# Varying a Helical Minibinder Against a DUF7344 Protein

Our target was a DUF7344 domain-containing protein from Halogeometricum. Its site was a mostly helical surface with both hydrophobic and charged side chains, and against it we had a 63-residue minibinder that presented two helices.

The target sequence: MFETLADATPRRVLLALTDDAPVTVRTLARRVEPDSRVSSTRTVLRHQHLPKLERHGFVWWDRADGTVGRGSRWSDVRSILDAIEYPAERTVPA

The starting binder: SRRERRREARRRIRRIKKKAREVFEKVLKRYKAEGDEEDAALIAELAASFMQGRGREIEREAN

Modelled complex:
């Protein structure tokens, strides 16, 4: 079981939700991995990243609707983003 | 010059890392006090990922 410290996908999900929330999993897939197939990225999001982020309160995820929004602990995400100079009104994730 | 831009970028990255560490430590302390050890681990992982990614962006902009 591999867990990479350099994986950018979880942070890119959170950055995308800073700009616009809620959004569909399909929209997230396009934004977090624009050079990859949407279907492949959706699979990784659904099976690895969204369950982890949801379990810890950073997102909510409606599996039936395929939508993702800012979770109950979003203020902690916001604090980290502010500290690294990603202000709340940024529109495009890195 | 490119050398000056790179030097400024490294100073900025150090400042950001210091501030981020302070914020992270406050969040981490709260999670541990509430018994949320697994959540603390995820926050630490995310903070490290954010700092690494932001550092690379700043260096890229300096080149």

The binder's first helix lay along the target from Asp76 to Glu85. Its second ran from the target's His56 and Phe58, past Leu14, toward Arg11 and Tyr86.

All the structures and binding changes here were computed predictions, not laboratory observations. A script chose the mutations, and each mutant was compared with the current lead, initially the starting binder. Let's take them in order.

## 1. D36E

We began in the binder's loop, where D36E lengthened an aspartate that formed a salt bridge with the target's Arg73. Predicted binding was essentially unchanged. Glutamate kept the bridge, suggesting that either acid could reach. The binder's Glu38 also paired with target Arg55, but the mutation was not kept.

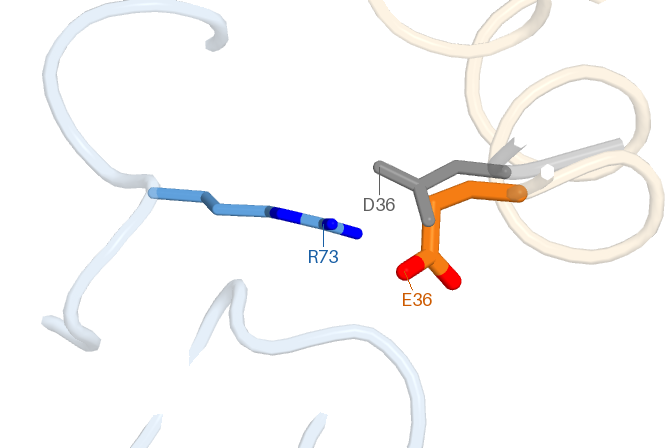
D36E beside target Arg73, with the old side chain in gray, the new one in orange and the target residue in blue. In every panel, a dashed line is a polar contact in that particular model; the discussion ignores those that don't recur across predictions.

## 2. L46I and Q52V

On the second helix, L46I reshaped a leucine that touched the target's Pro10, Leu14 and Phe58, while Q52V replaced a glutamine with no lasting partner. The pair was predicted neither to stabilize nor to destabilize the complex. Isoleucine lost Pro10 but held Leu14 and Phe58, which was apparently enough, and the valine stayed out of the interface.

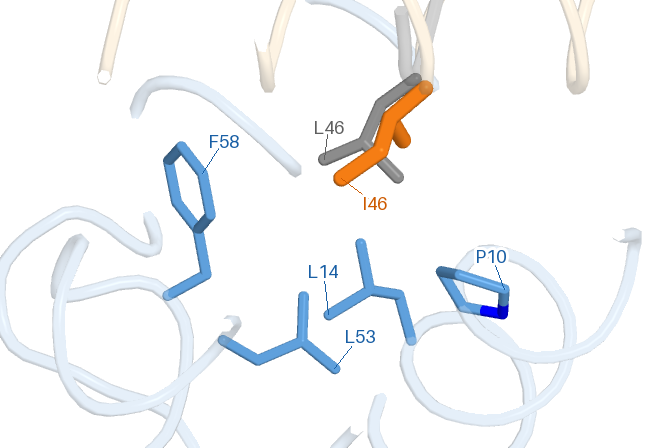
L46I among target Pro10, Leu14, Leu53 and Phe58.

## 3. F50S and E57Y

F50S removed a ring nestled among the target's Arg11, Leu14, Leu15, Leu81 and Ile84. With it, E57Y replaced a glutamate hydrogen-bonded to target Tyr86.

This mutant was a poorer predicted binder. It could not be placed reliably on the target, so we had no new contacts to read. A small, polar serine would plausibly leave that hydrophobic pocket empty, although neither mutation was tested alone.

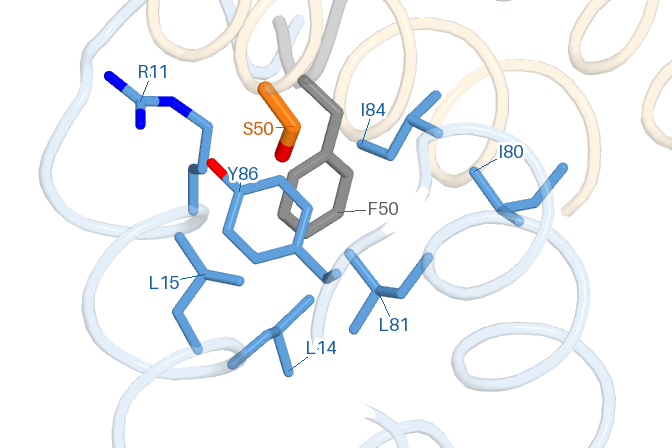
F50S with target residues including Arg11, Leu14, Leu15, Leu81 and Ile84.

## 4. L42N and E57V

Next, L42N put a short amide where leucine had rested against the target's Lys52, His56 and Phe58, and E57V removed the hydrogen-bonding partner of target Tyr86. Together they were predicted to destabilize the complex.

Asparagine held only His56, now with a hydrogen bond, and valine found no regular partner. Elsewhere, binder Glu38 reached target Arg55 and binder Met51 reached target Ile84. Perhaps asparagine was too short and polar for its place, but this mutant alone could not assign the blame.

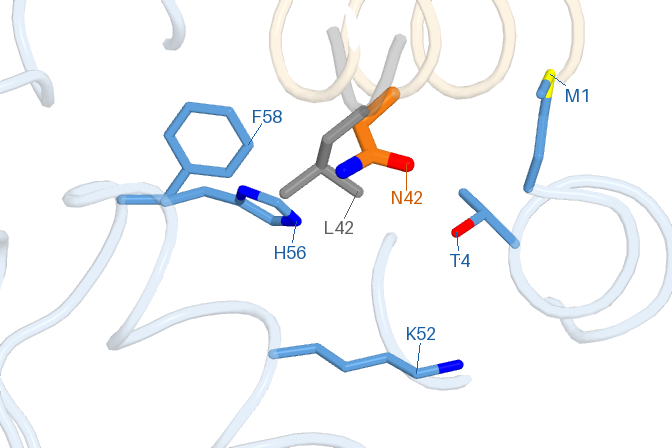
L42N near target Met1, Thr4, Lys52, His56 and Phe58.

## 5. R12M and I43V

Here both helices changed. R12M replaced an arginine paired with the target's Glu85, and I43V trimmed an isoleucine touching its Phe58 and Ile80. The result was a poorer predicted binder, with a position too uncertain to describe. Losing the charge pair, some hydrophobic bulk, or both could have been responsible.

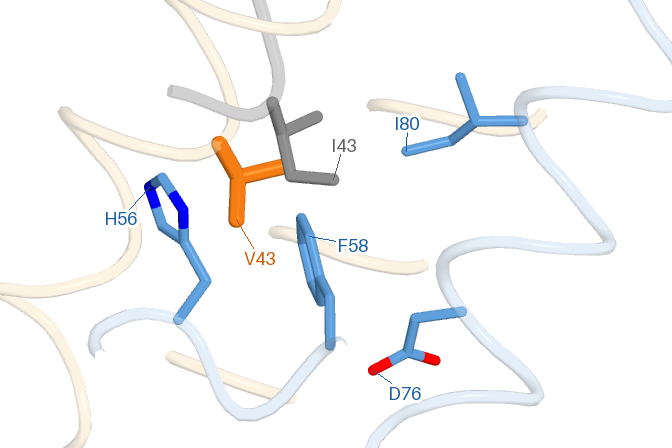
I43V alongside target His56, Phe58, Asp76 and Ile80.

## 6. L42Q

L42Q brought glutamine to the spot where leucine met the target's Lys52, His56 and Phe58. In predicted binding, it matched the current lead. Glutamine touched only His56, and contacts shifted farther along the helix, with several losses but a new salt bridge from binder Glu57 to target Arg11. Such gains may have compensated; in any case, leucine's full set of contacts seemed dispensable.

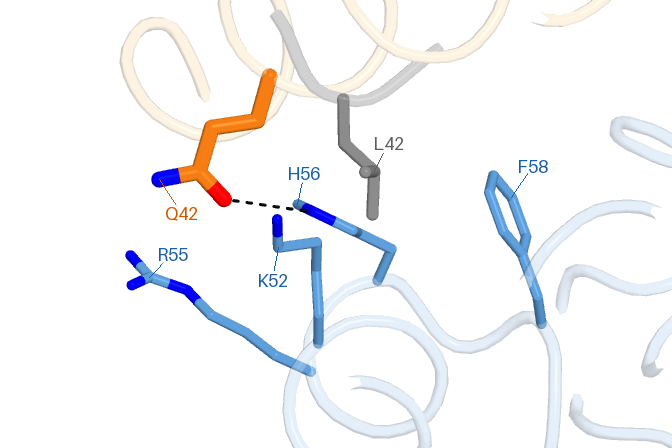
L42Q facing target Lys52, Arg55, His56 and Phe58.

## 7. I43T

What about a smaller, more polar residue against the target's Phe58 and Ile80? I43T made that exchange, and the predicted stability of the complex hardly moved.

Threonine only grazed those residues and His56. Its binder neighbors lost some contacts, while binder Glu57 again paired with target Arg11. This tolerance hinted that R12M had been the costly half of mutant 5, though threonine was an imperfect stand-in for valine.

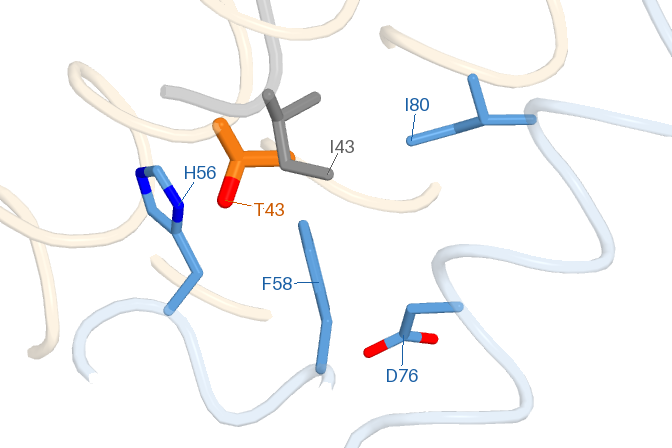
I43T with target His56, Phe58, Asp76 and Ile80.

## 8. Y31W

Toward the end of the first helix, Y31W enlarged a tyrosine that lay against the target's Arg73 and Asp76 and hydrogen-bonded to the latter. We got an equivalent predicted binder. Tryptophan preserved those interactions and also reached target Phe58, so there seemed to be room for a bigger ring but little reward.

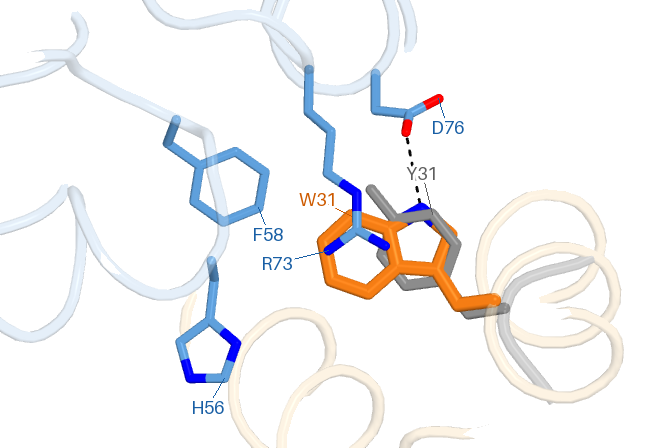
Y31W next to target His56, Phe58, Arg73 and Asp76.

## 9. L46I

L46I then appeared by itself, replacing the leucine that met the target's Pro10, Leu14 and Phe58. The prediction was level with the current lead. As in mutant 2, only the Pro10 contact disappeared, suggesting that this patch accepted either hydrophobic shape.

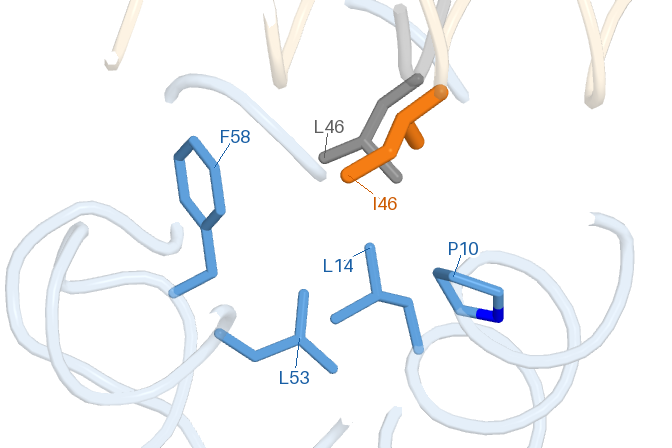
L46I set against target Pro10, Leu14, Leu53 and Phe58.

## 10. E57V

E57V also came alone, removing the glutamate that hydrogen-bonded to the target's Tyr86. It had no appreciable predicted effect. Valine made no persistent contact, binder Arg54 lost touch with Tyr86, and binder Met51 settled against target Ile84.

Now think back to mutant 4: its loss probably came from L42N, alone or in combination. The starting binder was still the current lead.

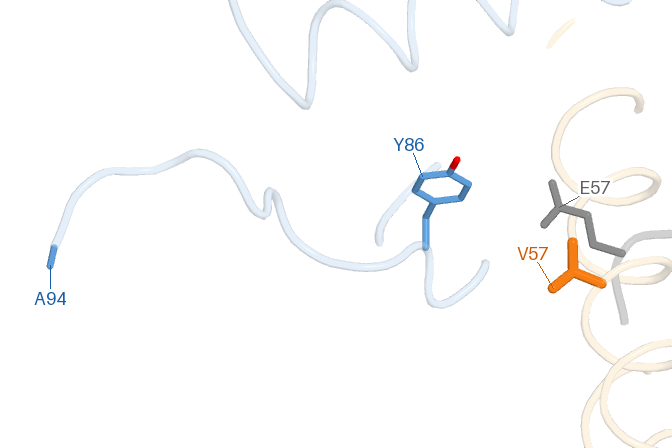
E57V near target Tyr86 and Ala94.

## 11. D39A and G53A

Two alanines entered the second helix. D39A replaced an aspartate with a hydrogen bond to the target's His56 and a salt bridge to its Arg73. G53A replaced a glycine that just brushed target Arg11.

This mutant was a far better predicted binder, and it became the current lead. The binder's Ala39 rested against His56, and its Ala53 against Arg11. Binder Arg15 also gained a salt bridge to target Glu85, and binder Glu38 a contact with His56.

Why might giving up polar bonds pay? Alanine favors a helix more than aspartate or glycine does, and it costs less to withdraw from water than a charged group. Those were plausible reasons, but the credit belonged to the pair, and both mutations were carried forward.

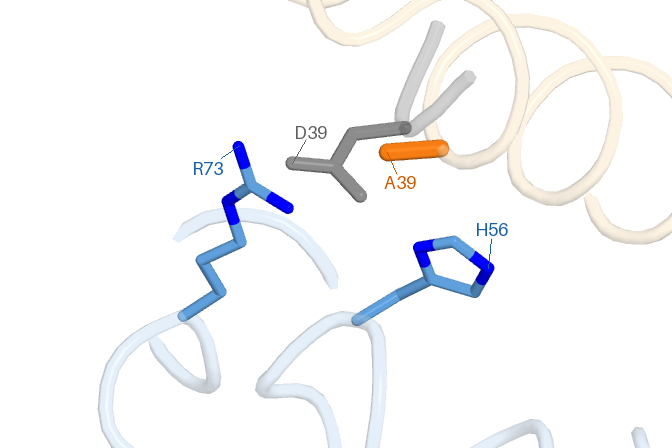
D39A beside target His56 and Arg73.

## 12. I16V and E45L

I16V shortened a first-helix residue touching the target's Ile84 and Glu85. E45L replaced a second-helix glutamate that, in the current lead, only skimmed target Leu5 and Lys52. Predicted binding held steady. Valine kept both partners and leucine engaged none consistently, so probably little of value had changed.

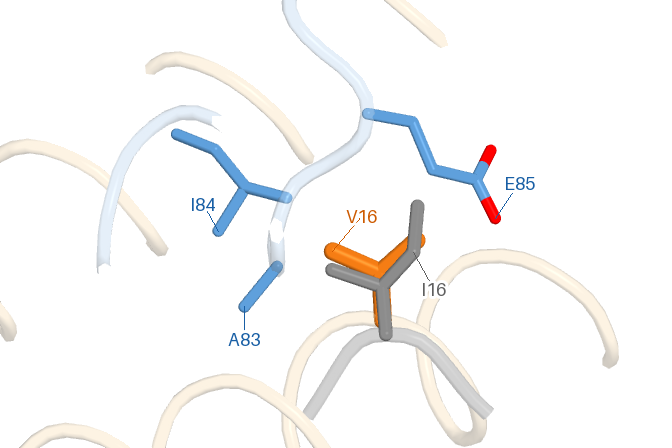
I16V with target Ala83, Ile84 and Glu85.

## 13. R30N and M51A

R30N replaced the first-helix arginine that formed a salt bridge with the target's Asp76, and M51A shortened a second-helix methionine in faint contact with its Ile84. The combination was predicted to destabilize the complex.

Asparagine had no stable partner, the new alanine remained marginal, and binder Ala47 gained contact with target Ile80. The lost bridge was the more obvious explanation, but we could not exclude a role for the methionine.

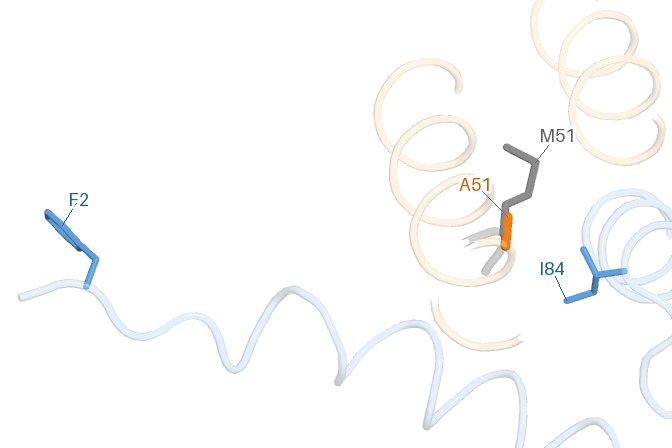
M51A near target Phe2 and Ile84.

## 14. L42N and F50W

L42N again replaced the leucine against the target's Lys52, His56 and Phe58. This time it came with F50W, which enlarged the ring amid target Arg11, Leu14, Leu15, Leu81 and Ile84. What emerged was a far poorer predicted binder.

Asparagine lost Phe58, and tryptophan exchanged Leu15 for target Ile80. The binder's Arg15, Leu46 and Arg54 also lost contacts with the target's Glu85, Leu14 and Ile84, respectively. The larger ring may have wedged the surfaces apart, but L42N was already suspect, so their shares stayed unresolved.

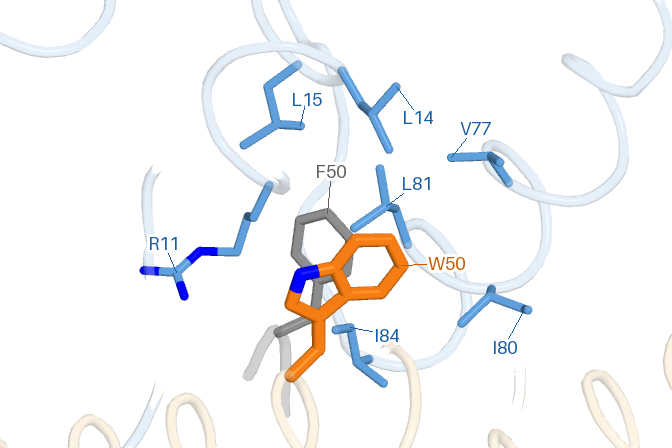
F50W among target Arg11, Leu14, Leu15, Val77, Ile80, Leu81 and Ile84.

## 15. A48S

A48S added a hydroxyl to a second-helix alanine that had no consistent contact with the target. The complex was predicted to be about as stable as before. Serine found no partner either, which likely explained the indifference.

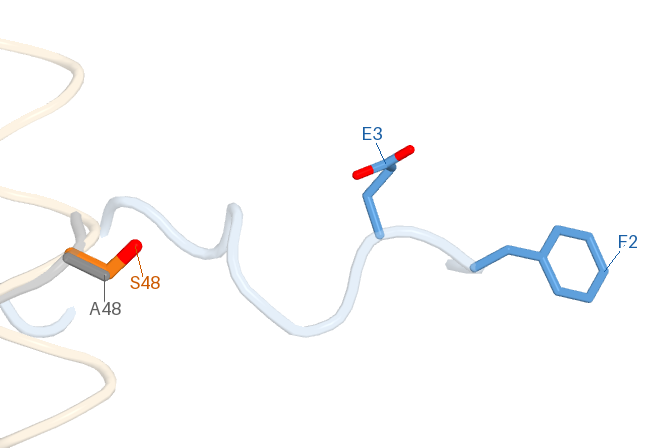
A48S with target Phe2 and Glu3.

## 16. F24L

On the first helix, F24L replaced a phenylalanine that had no regular target partner. This mutant was a better predicted binder and became the current lead.

Leucine itself only grazed the target's Ile80, but binder Ala47 now leaned on Ile80, and binder Ser49 on target Arg11. The smaller side chain may have let the helices settle more closely onto the site; its own contact explained little.

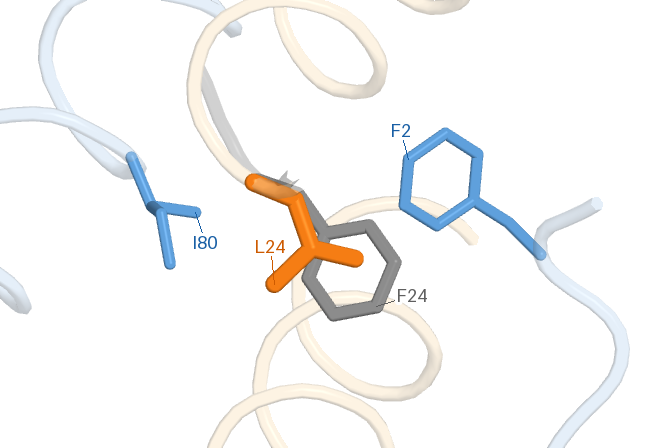
F24L near target Phe2 and Ile80.

## What this target wanted

The best design overall carried F24L, D39A and G53A. It was a far better predicted binder than the start, and its interface was modelled with confidence.

Its sequence: SRRERRREARRRIRRIKKKAREVLEKVLKRYKAEGDEEAAALIAELAASFMQARGREIEREAN

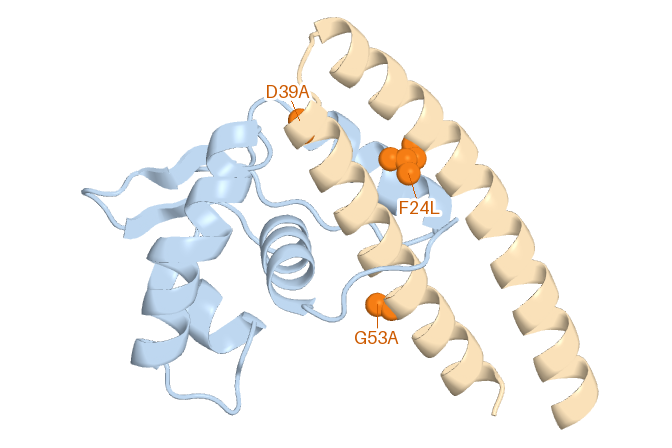
The whole final complex, with the target in pale blue, the binder in pale orange and side chains that differ from the start as orange spheres.

So what should you take away? The predictions favored a hydrophobic center, with binder Phe50 among the target's Leu14, Leu15, Leu81 and Ile84, and leucine or isoleucine at binder position 46 against target Leu14 and Phe58. The binder's Leu42 and Ile43 extended that surface, though they tolerated glutamine and threonine, respectively. On its first helix, position 16 accepted isoleucine or valine, and position 31 tyrosine or tryptophan.

Around that center, the favored designs kept complementary charges: binder Arg12 and Arg15 facing target Glu85, binder Arg30 facing target Asp76, and an acid at binder position 36 facing target Arg73. The predicted gains came from alanines at binder positions 39 and 53 together, against the target's His56 and Arg11, and from leucine at position 24.

The predictions argued against serine or tryptophan at binder position 50, asparagine at 42, and removing the arginines at 12 or 30. Each of those warnings came from double mutants, so treat it as an inference.